Mutating a minibinder against ribosomal protein uS5

The starting design is a 71-residue minibinder that lays its second helix across the strands and helices of its target, small ribosomal subunit protein uS5 from Candidatus Berkelbacteria. All structures here are computed, and each effect comes from comparing predicted interfaces rather than from measurement.

Target sequence: MKEVSRRQEKEYEERVIEINRVSRTVKGGRRIRFRALVVVGDRKGKVGLGVGKSTEVANSIAKATSQAKKRMVKIPISKEGSVLHDVKATYGATTVMMKPAKEGASVIAGGTVRAVVEALGLKNVVAKSIGSTNKINNAKAAILALGKTVAAANRAE

Starting design: EEEEEEDEFEGFLTIEEIKRMIKRLRRMLKKSKDEDEKEDLLFRIETLEIYLVIEIAKEYLEEYEEEEENQ

Predicted starting complex, target first:
Amino acid sequence: MKEVSRRQEKEYEERVIEINRVSRTVKGGRRIRFRALVVVGDRKGKVGLGVGKSTEVANSIAKATSQAKKRMVKIPISKEGSVLHDVKATYGATTVMMKPAKEGASVIAGGTVRAVVEALGLKNVVAKSIGSTNKINNAKAAILALGKTVAAANRAE
Amino acid sequence: EEEEEEDEFEGFLTIEEIKRMIKRLRRMLKKSKDEDEKEDLLFRIETLEIYLVIEIAKEYLEEYEEEEENQ
Repeated sequence: MKEVSRRQEKEYEERVIEINRVSRTVKGGRRIRFRALVVVGDRKGKVGLGVGKSTEVANSIAKATSQAKKRMVKIPISKEGSVLHDVKATYGATTVMMKPAKEGASVIAGGTVRAVVEALGLKNVVAKSIGSTNKINNAKAAILALGKTVAAANRAE
Repeated sequence: EEEEEEDEFEGFLTIEEIKRMIKRLRRMLKKSKDEDEKEDLLFRIETLEIYLVIEIAKEYLEEYEEEEENQ
């Protein structure tokens, strides 16, 4: 009875945003490790971000995925599958801007921001990042921007 | 062989605690002369910074919910 059906699989969408090799020379040779940056989301408004480090790529990804699942945030999604209003947020030298889009417009965003919003479950959004191309900062700024979609309700008037 | 992750970060409840941990780790990073230690410190800082932005985003949501209740 150990076989688990995967028919209702994919409660979470998992995307590897970046894998970096980290190496240094030590007296006994080279030490090589991999760092993975992963976004995880349920496509229903929850998204998380994680990093993992290991001597093997697969293990670094697994660790990053586990980390992302431990701390997630739930963001409201509009009826159109978009953010509720225009937002922007900055992390480090990266600024991410997001705008609501009509049903059918699709996700118009650059790679890292796209991975975050798609894992969250946005289907229609226009987003871009400005400044540094550092992927983890892009992901961090995207999460901050998503959080602001509810707080900045400078009031739908 | 169990994961060493231990969930050492699950006890963080506040943004200020996370910020203080990051500040302490950055001071250790500046003092470090061991490249292995520096790399580990950078990774721990990265992990905490991810938690930080997640908690900040949750704080925005909490503020939103309070405003709705006052209406």

The middle of the binding helix is largely hydrophobic. Binder Phe43 and Ile50 lie along the target strand around Val51, while binder Val53, Ile54, Ile56 and Ala57 cover a patch that includes target Val73, Ile143 and Leu144. Around them, binder Asp36, Asp40, Glu46, Glu49, Glu55 and Glu67 pair with target lysines and arginines. All mutations are in the binder, and each mutant is made from the running best, which it replaces only if it does better.

With F9Y and E68Y, the binder is predicted to grip the target worse. Binder Phe9 makes a backbone hydrogen bond to target Arg71, which Tyr9 only grazes, and position 68 has no lasting contact either way. The binder also shifts, so that Glu46 no longer rests on target Arg35, nor Tyr60 on target Ala151.

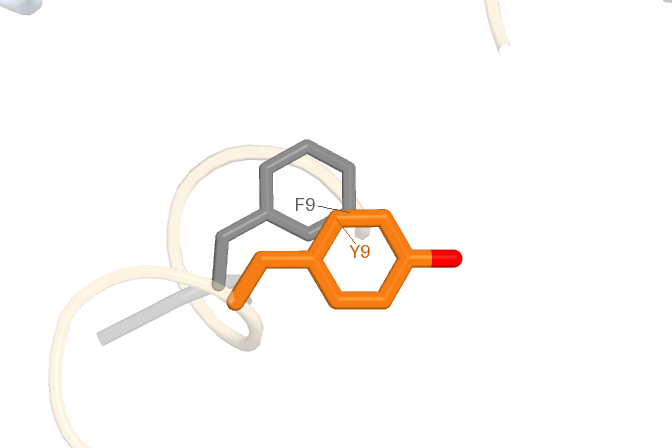
F9Y, with the old side chain gray and the new one orange; target residues, otherwise blue, are too distant to be drawn. The close-ups each come from a single predicted structure, whose polar contacts are dashed; the description keeps to bonds found in a majority of the models.

The E10R, E46Q, I54V mutant is modelled as a far worse binder than the running best, with no reliable placement on the target. Glutamine cannot reproduce the salt bridge from Glu46 to target Arg35, and valine offers less surface than Ile54 to target Ile143. Arg10 also brings positive charge near target Lys70 and Arg71. Any of these could contribute.

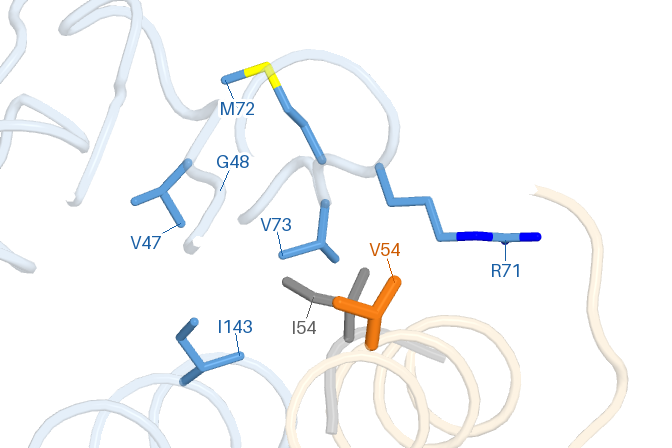
I54V, laid onto the earlier pose, near target Arg71, Val73 and Ile143.

The pair A57I and E67L is computed to be strongly unfavorable, leaving the binder's position uncertain. Ala57 sits against target Val73, where a branched side chain may not fit, while leucine removes the charge that pairs Glu67 with target Arg155.

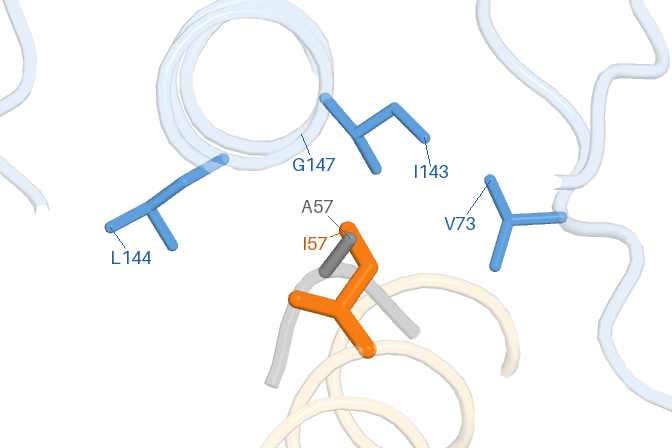
A57I among target Val73, Ile143, Leu144 and Gly147.

With D36S, E49Y and Y64F, the expected grip is far worse, and no dependable complex forms. The mutant gives up the acids that link Asp36 to target Arg24 and Glu49 to target Lys140 and Tyr91. These look like larger losses than the hydroxyl of Tyr64, beside target Val150, but the effects cannot be separated.

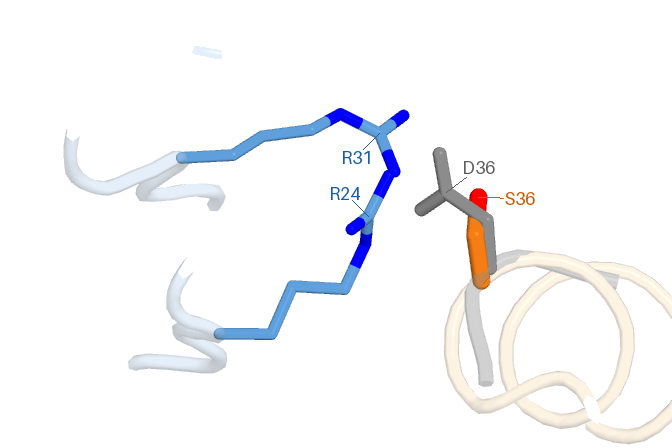
D36S, superimposed on the earlier pose, with target Arg24 and Arg31.

The E5V, E10D, E46G mutant is predicted to bind far worse than the running best and has no clear pose. Binder Glu5 and Glu10 only brush the target, so position 46 is the likelier cause. Glycine removes the side chain that meets target Arg35 and Ile136, and it tends to destabilize helices.

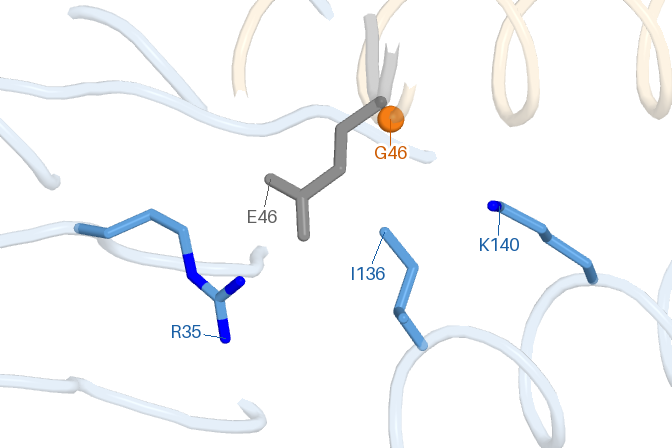
E46G on the earlier pose, facing target Arg35, Ile136 and Lys140.

Together, F43Y, E49W and Y64E are strongly unfavorable in the prediction, which cannot place the binder with confidence. Tyrosine adds a hydroxyl to the ring lying over target Gly52, tryptophan cannot form the salt bridge to target Lys140, and glutamate replaces an aromatic neighbor of target Val150 with a charge.

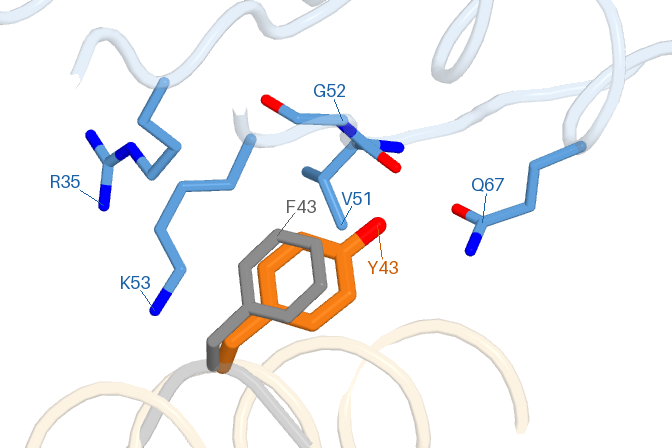
F43Y, overlaid on the earlier pose, above target Val51, Gly52 and Lys53.

With E39D and I54M, the binder is predicted to grip the target better. Ile54 touches target Arg71 and Ile143, whereas Met54 reaches target Met72, Val73 and Ile143. Its longer, flexible side chain may follow this hydrophobic surface more closely. The shorter Asp39 largely withdraws from target Val22, so methionine is the more obvious explanation, though it is not tested alone. Both mutations are carried forward.

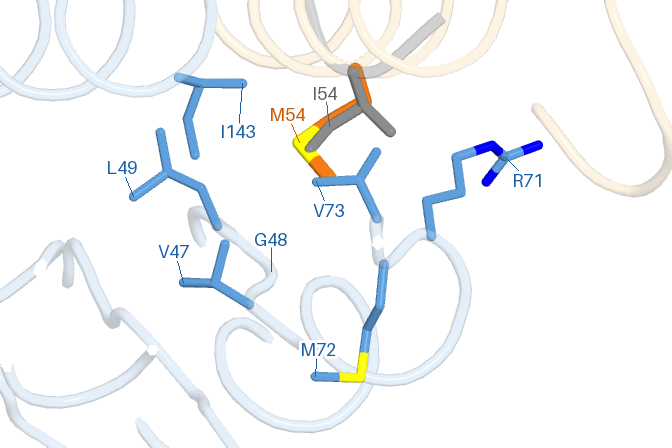
I54M beside target Arg71, Met72, Val73 and Ile143.

The E17D, Y60W, E69L mutant is a worse predicted binder than the running best. Trp60 keeps the tyrosine's contacts with target Gly147 and Lys148 and adds target Leu144 and Ala151, but binder Lys58 leaves target Val73. Positions 17 and 69 make no stable contact. Broader coverage at one site evidently does not guarantee a better design.

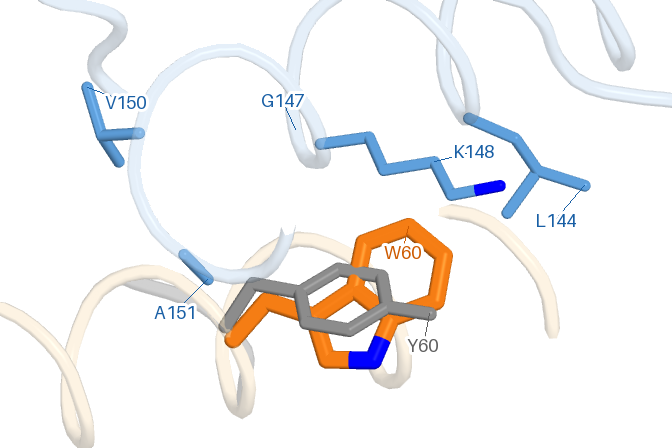
Y60W against target Leu144, Gly147, Lys148 and Ala151.

Combining E46D and M54Q is computed to be highly unfavorable, and no trustworthy pose remains. Aspartate keeps the charge but may be too short to reach target Arg35. Glutamine is close to methionine in length, yet would bring a polar amide against target Val73 and Ile143.

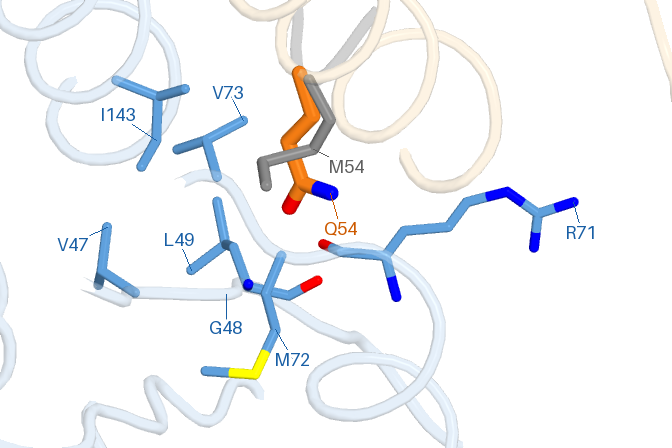
M54Q, laid onto the earlier pose, among target Met72, Val73 and Ile143.

With E2N, L13N and L61V, the modelled grip improves. Leu61 rests on target Lys74 and Pro76, which the smaller Val61 only skims. Binder Asn2 has no steady partner, and Asn13 lightly touches target Arg71. The gain may be indirect: the backbone hydrogen bond to target Arg71 passes from binder Phe9 to Phe12, and Met54 adds contacts with target Gly48 and Arg71. All three mutations join the running best.

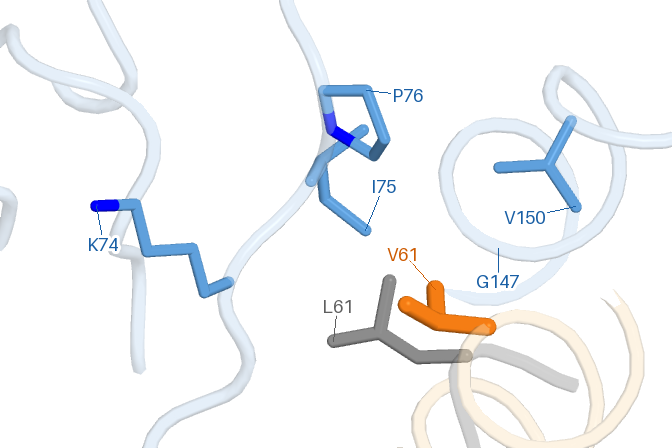
L61V near target Lys74, Ile75, Pro76 and Val150.

The E3D, F9S mutant is expected to be about as good a binder as the running best, and is not kept. Position 3 has no regular contact, and Phe9 by now only grazes target Arg71, so serine probably has little to lose.

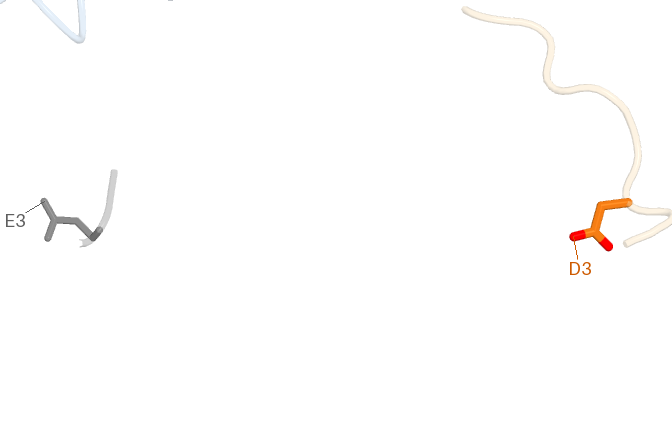
E3D, with the old binder laid onto the new pose and no target residue near enough to draw.

The set E5N, E10L and E49V is predicted to be unfavorable. Val49 still lies against target Tyr91 and Lys140 but cannot form a salt bridge. Asn5 loses the pairing that Glu5 has acquired with target Lys70, and Leu10 loses a faint contact with target Arg71. This suggests that packing alone does not replace charge pairing.

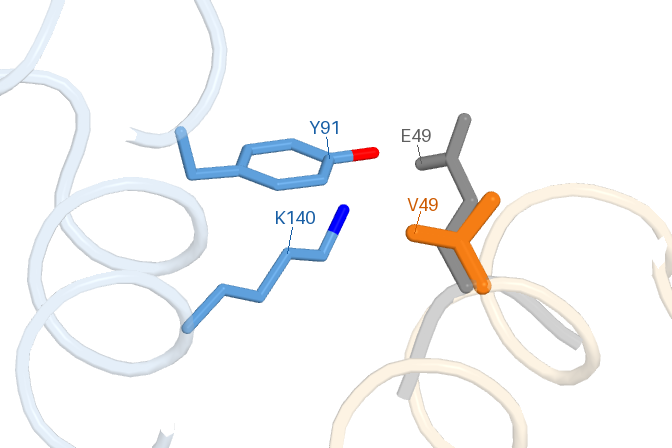
E49V beside target Tyr91 and Lys140.

With F43L, E49K and K58E, the computed grip is far worse, and the binder finds no definite seat. Lys49 would face target Lys140, probably turning attraction into repulsion. The mutant also removes the ring over target Gly52 and replaces Lys58, which hydrogen bonds to the backbone of target Met72.

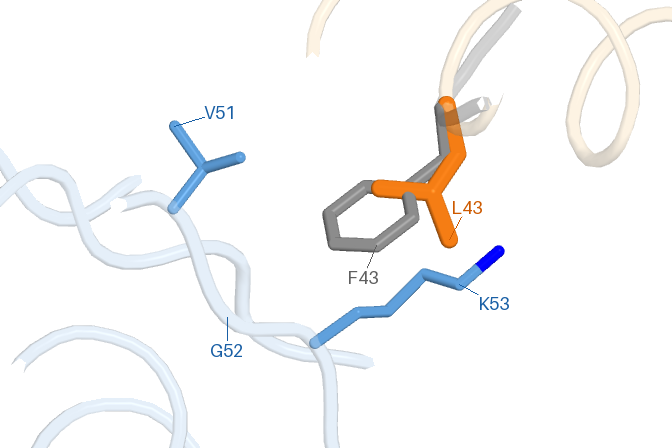
F43L on the earlier pose, over target Val51, Gly52 and Lys53.

The Y51D, V61Y mutant is modelled as a worse binder than the running best. Tyr51 lies on target Gln67 and Arg71, and Asp51 engages them through a hydrogen bond and a salt bridge. Tyr61 reaches target Lys74, Pro76 and Val150. These and other gains may be outweighed by losses, as Met54 leaves target Gly48 and Lys58 loses its bond to target Met72.

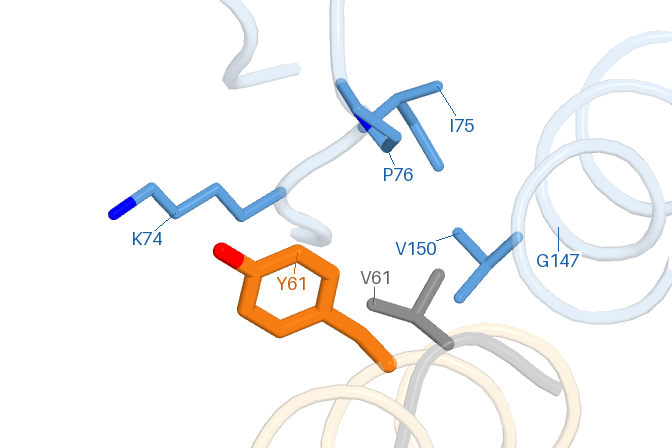
V61Y with target Lys74, Pro76 and Val150.

The pair A57G and E63V is unfavorable for predicted binding. The methyl group of Ala57 meets target Val73 and Ile143, whereas glycine hardly reaches the target, and binder Lys58 again loses its hydrogen bond. Position 63 has no steady contact, so lost packing or a looser helix at position 57 is the likelier cause.

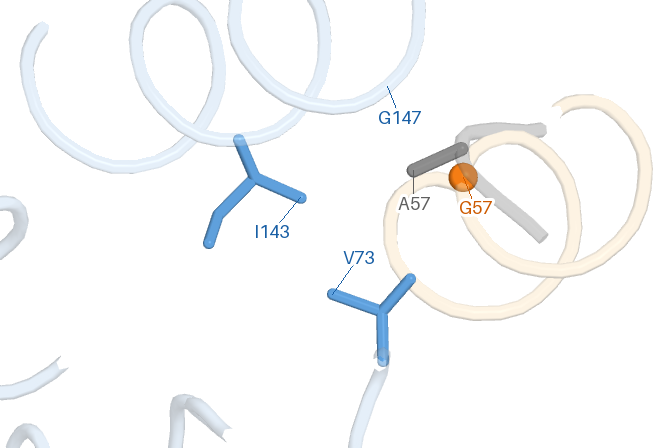
A57G opposite target Val73, Ile143 and Gly147.

With F43D and E55Y, the binder is expected to hold the target less well. Asp43 forms salt bridges with target Arg33 and Lys53 but gives up the ring's contacts with target Val51 and Gly52. Tyr55 touches target Arg71 without the former salt bridge. Binder Phe12 and Met54 also lose hold of that arginine, and the new charge pairs apparently do not compensate.

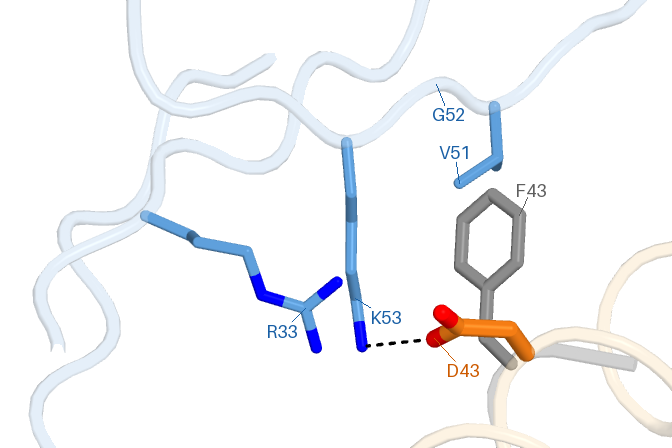
F43D near target Arg33, Val51, Gly52 and Lys53.

The E35D, Y60W mutant is predicted to be a better binder than the running best, and replaces it. Trp60 again extends the tyrosine's footprint to target Leu144 and Ala151, while Asp35 just reaches target Arg24. Binder Tyr64 and Glu67 gain contacts with target Arg155, although Met54 leaves target Arg71 and Lys58 loses its hydrogen bond. Since Y60W also appears in a poorer mutant, the difference presumably lies in the accompanying mutations or the changed background.

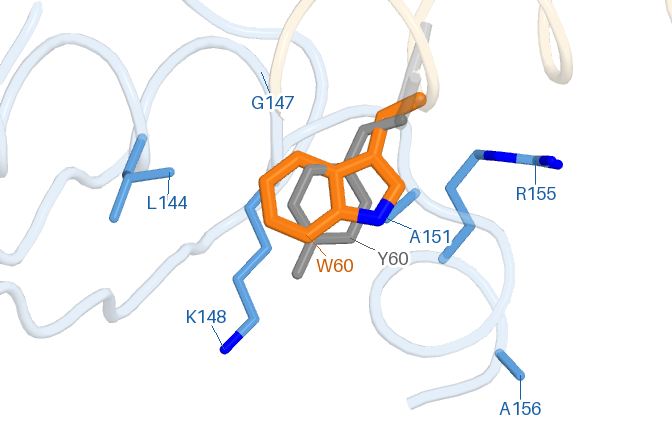
Y60W with target Leu144, Lys148, Ala151 and Arg155.

Together, T47M and E65G are computed to be unfavorable. Met47 settles on target Val51 and Gln67, which Thr47 only brushes. Other contacts appear, but Val53 leaves target Ile143, Ala57 leaves target Val73 and Tyr64 leaves target Pro76. The larger side chain may displace the helix, or Gly65, though outside the interface, may weaken it.

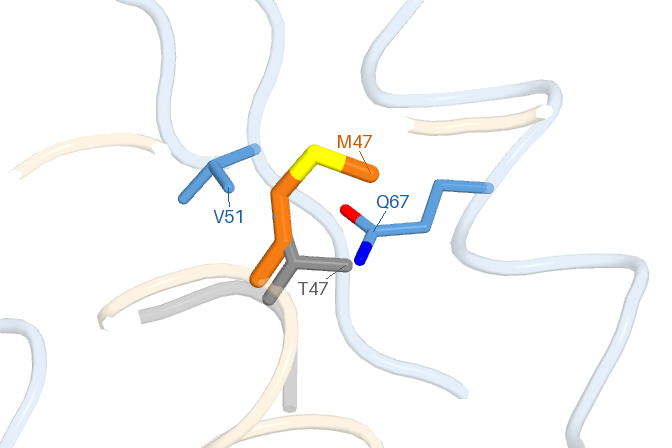
T47M next to target Val51 and Gln67.

With T47M and E68Y, the predicted grip is worse. Met47 rests on target Gln67, and position 68 has no lasting contact. Met54 regains target Arg71, but Tyr64 loses target Pro76 and Arg155, and Glu67 loses its salt bridge. Both mutants with Met47 disturb the far end of the helix, which casts suspicion on it without isolating it.

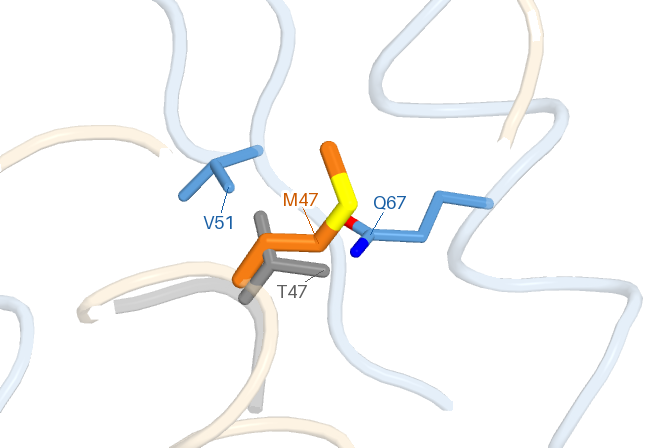
T47M facing target Val51 and Gln67.

The best design overall carries E2N, L13N, E35D, E39D, I54M, Y60W and L61V. It is predicted to bind far better than the start, with a confidently modelled interface.

Final design: ENEEEEDEFEGFNTIEEIKRMIKRLRRMLKKSKDDDEKDDLLFRIETLEIYLVMEIAKEWVEEYEEEEENQ

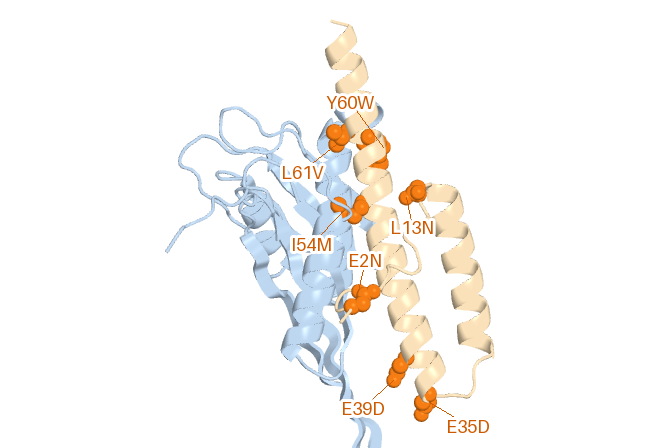
The final complex, with the target pale blue, the binder pale orange and the side chains that differ from the start as orange spheres.

For this target, the predictions favor a helix with a hydrophobic stripe bordered by acids. On the binder, that means Phe43 and Ile50 over the target strand, Val53 and Ile56 against target Leu144, a flexible nonpolar Met54 and a small Ala57. Aromatic Tyr51 covers target Gln67 and Arg71, and in the final background Trp60 and Tyr64 extend the stripe beside a compact Val61. Among the binder's acids, Glu49 opposite target Lys140 and Glu46 beside target Ile136 have the most support, since every mutant replacing either does worse. Binder Asp36, Asp39, Asp40, Glu55 and Glu67 supply further salt bridges, and the loop at positions 9 to 13 hydrogen bonds to target Arg71.

The predictions disfavor removing the central glutamates, losing the ring at position 43, making position 54 polar, putting glycine in the binding helix, and adding bulk at positions 47, 57 or 61. Because every mutant combines mutations, each of these preferences remains an inference.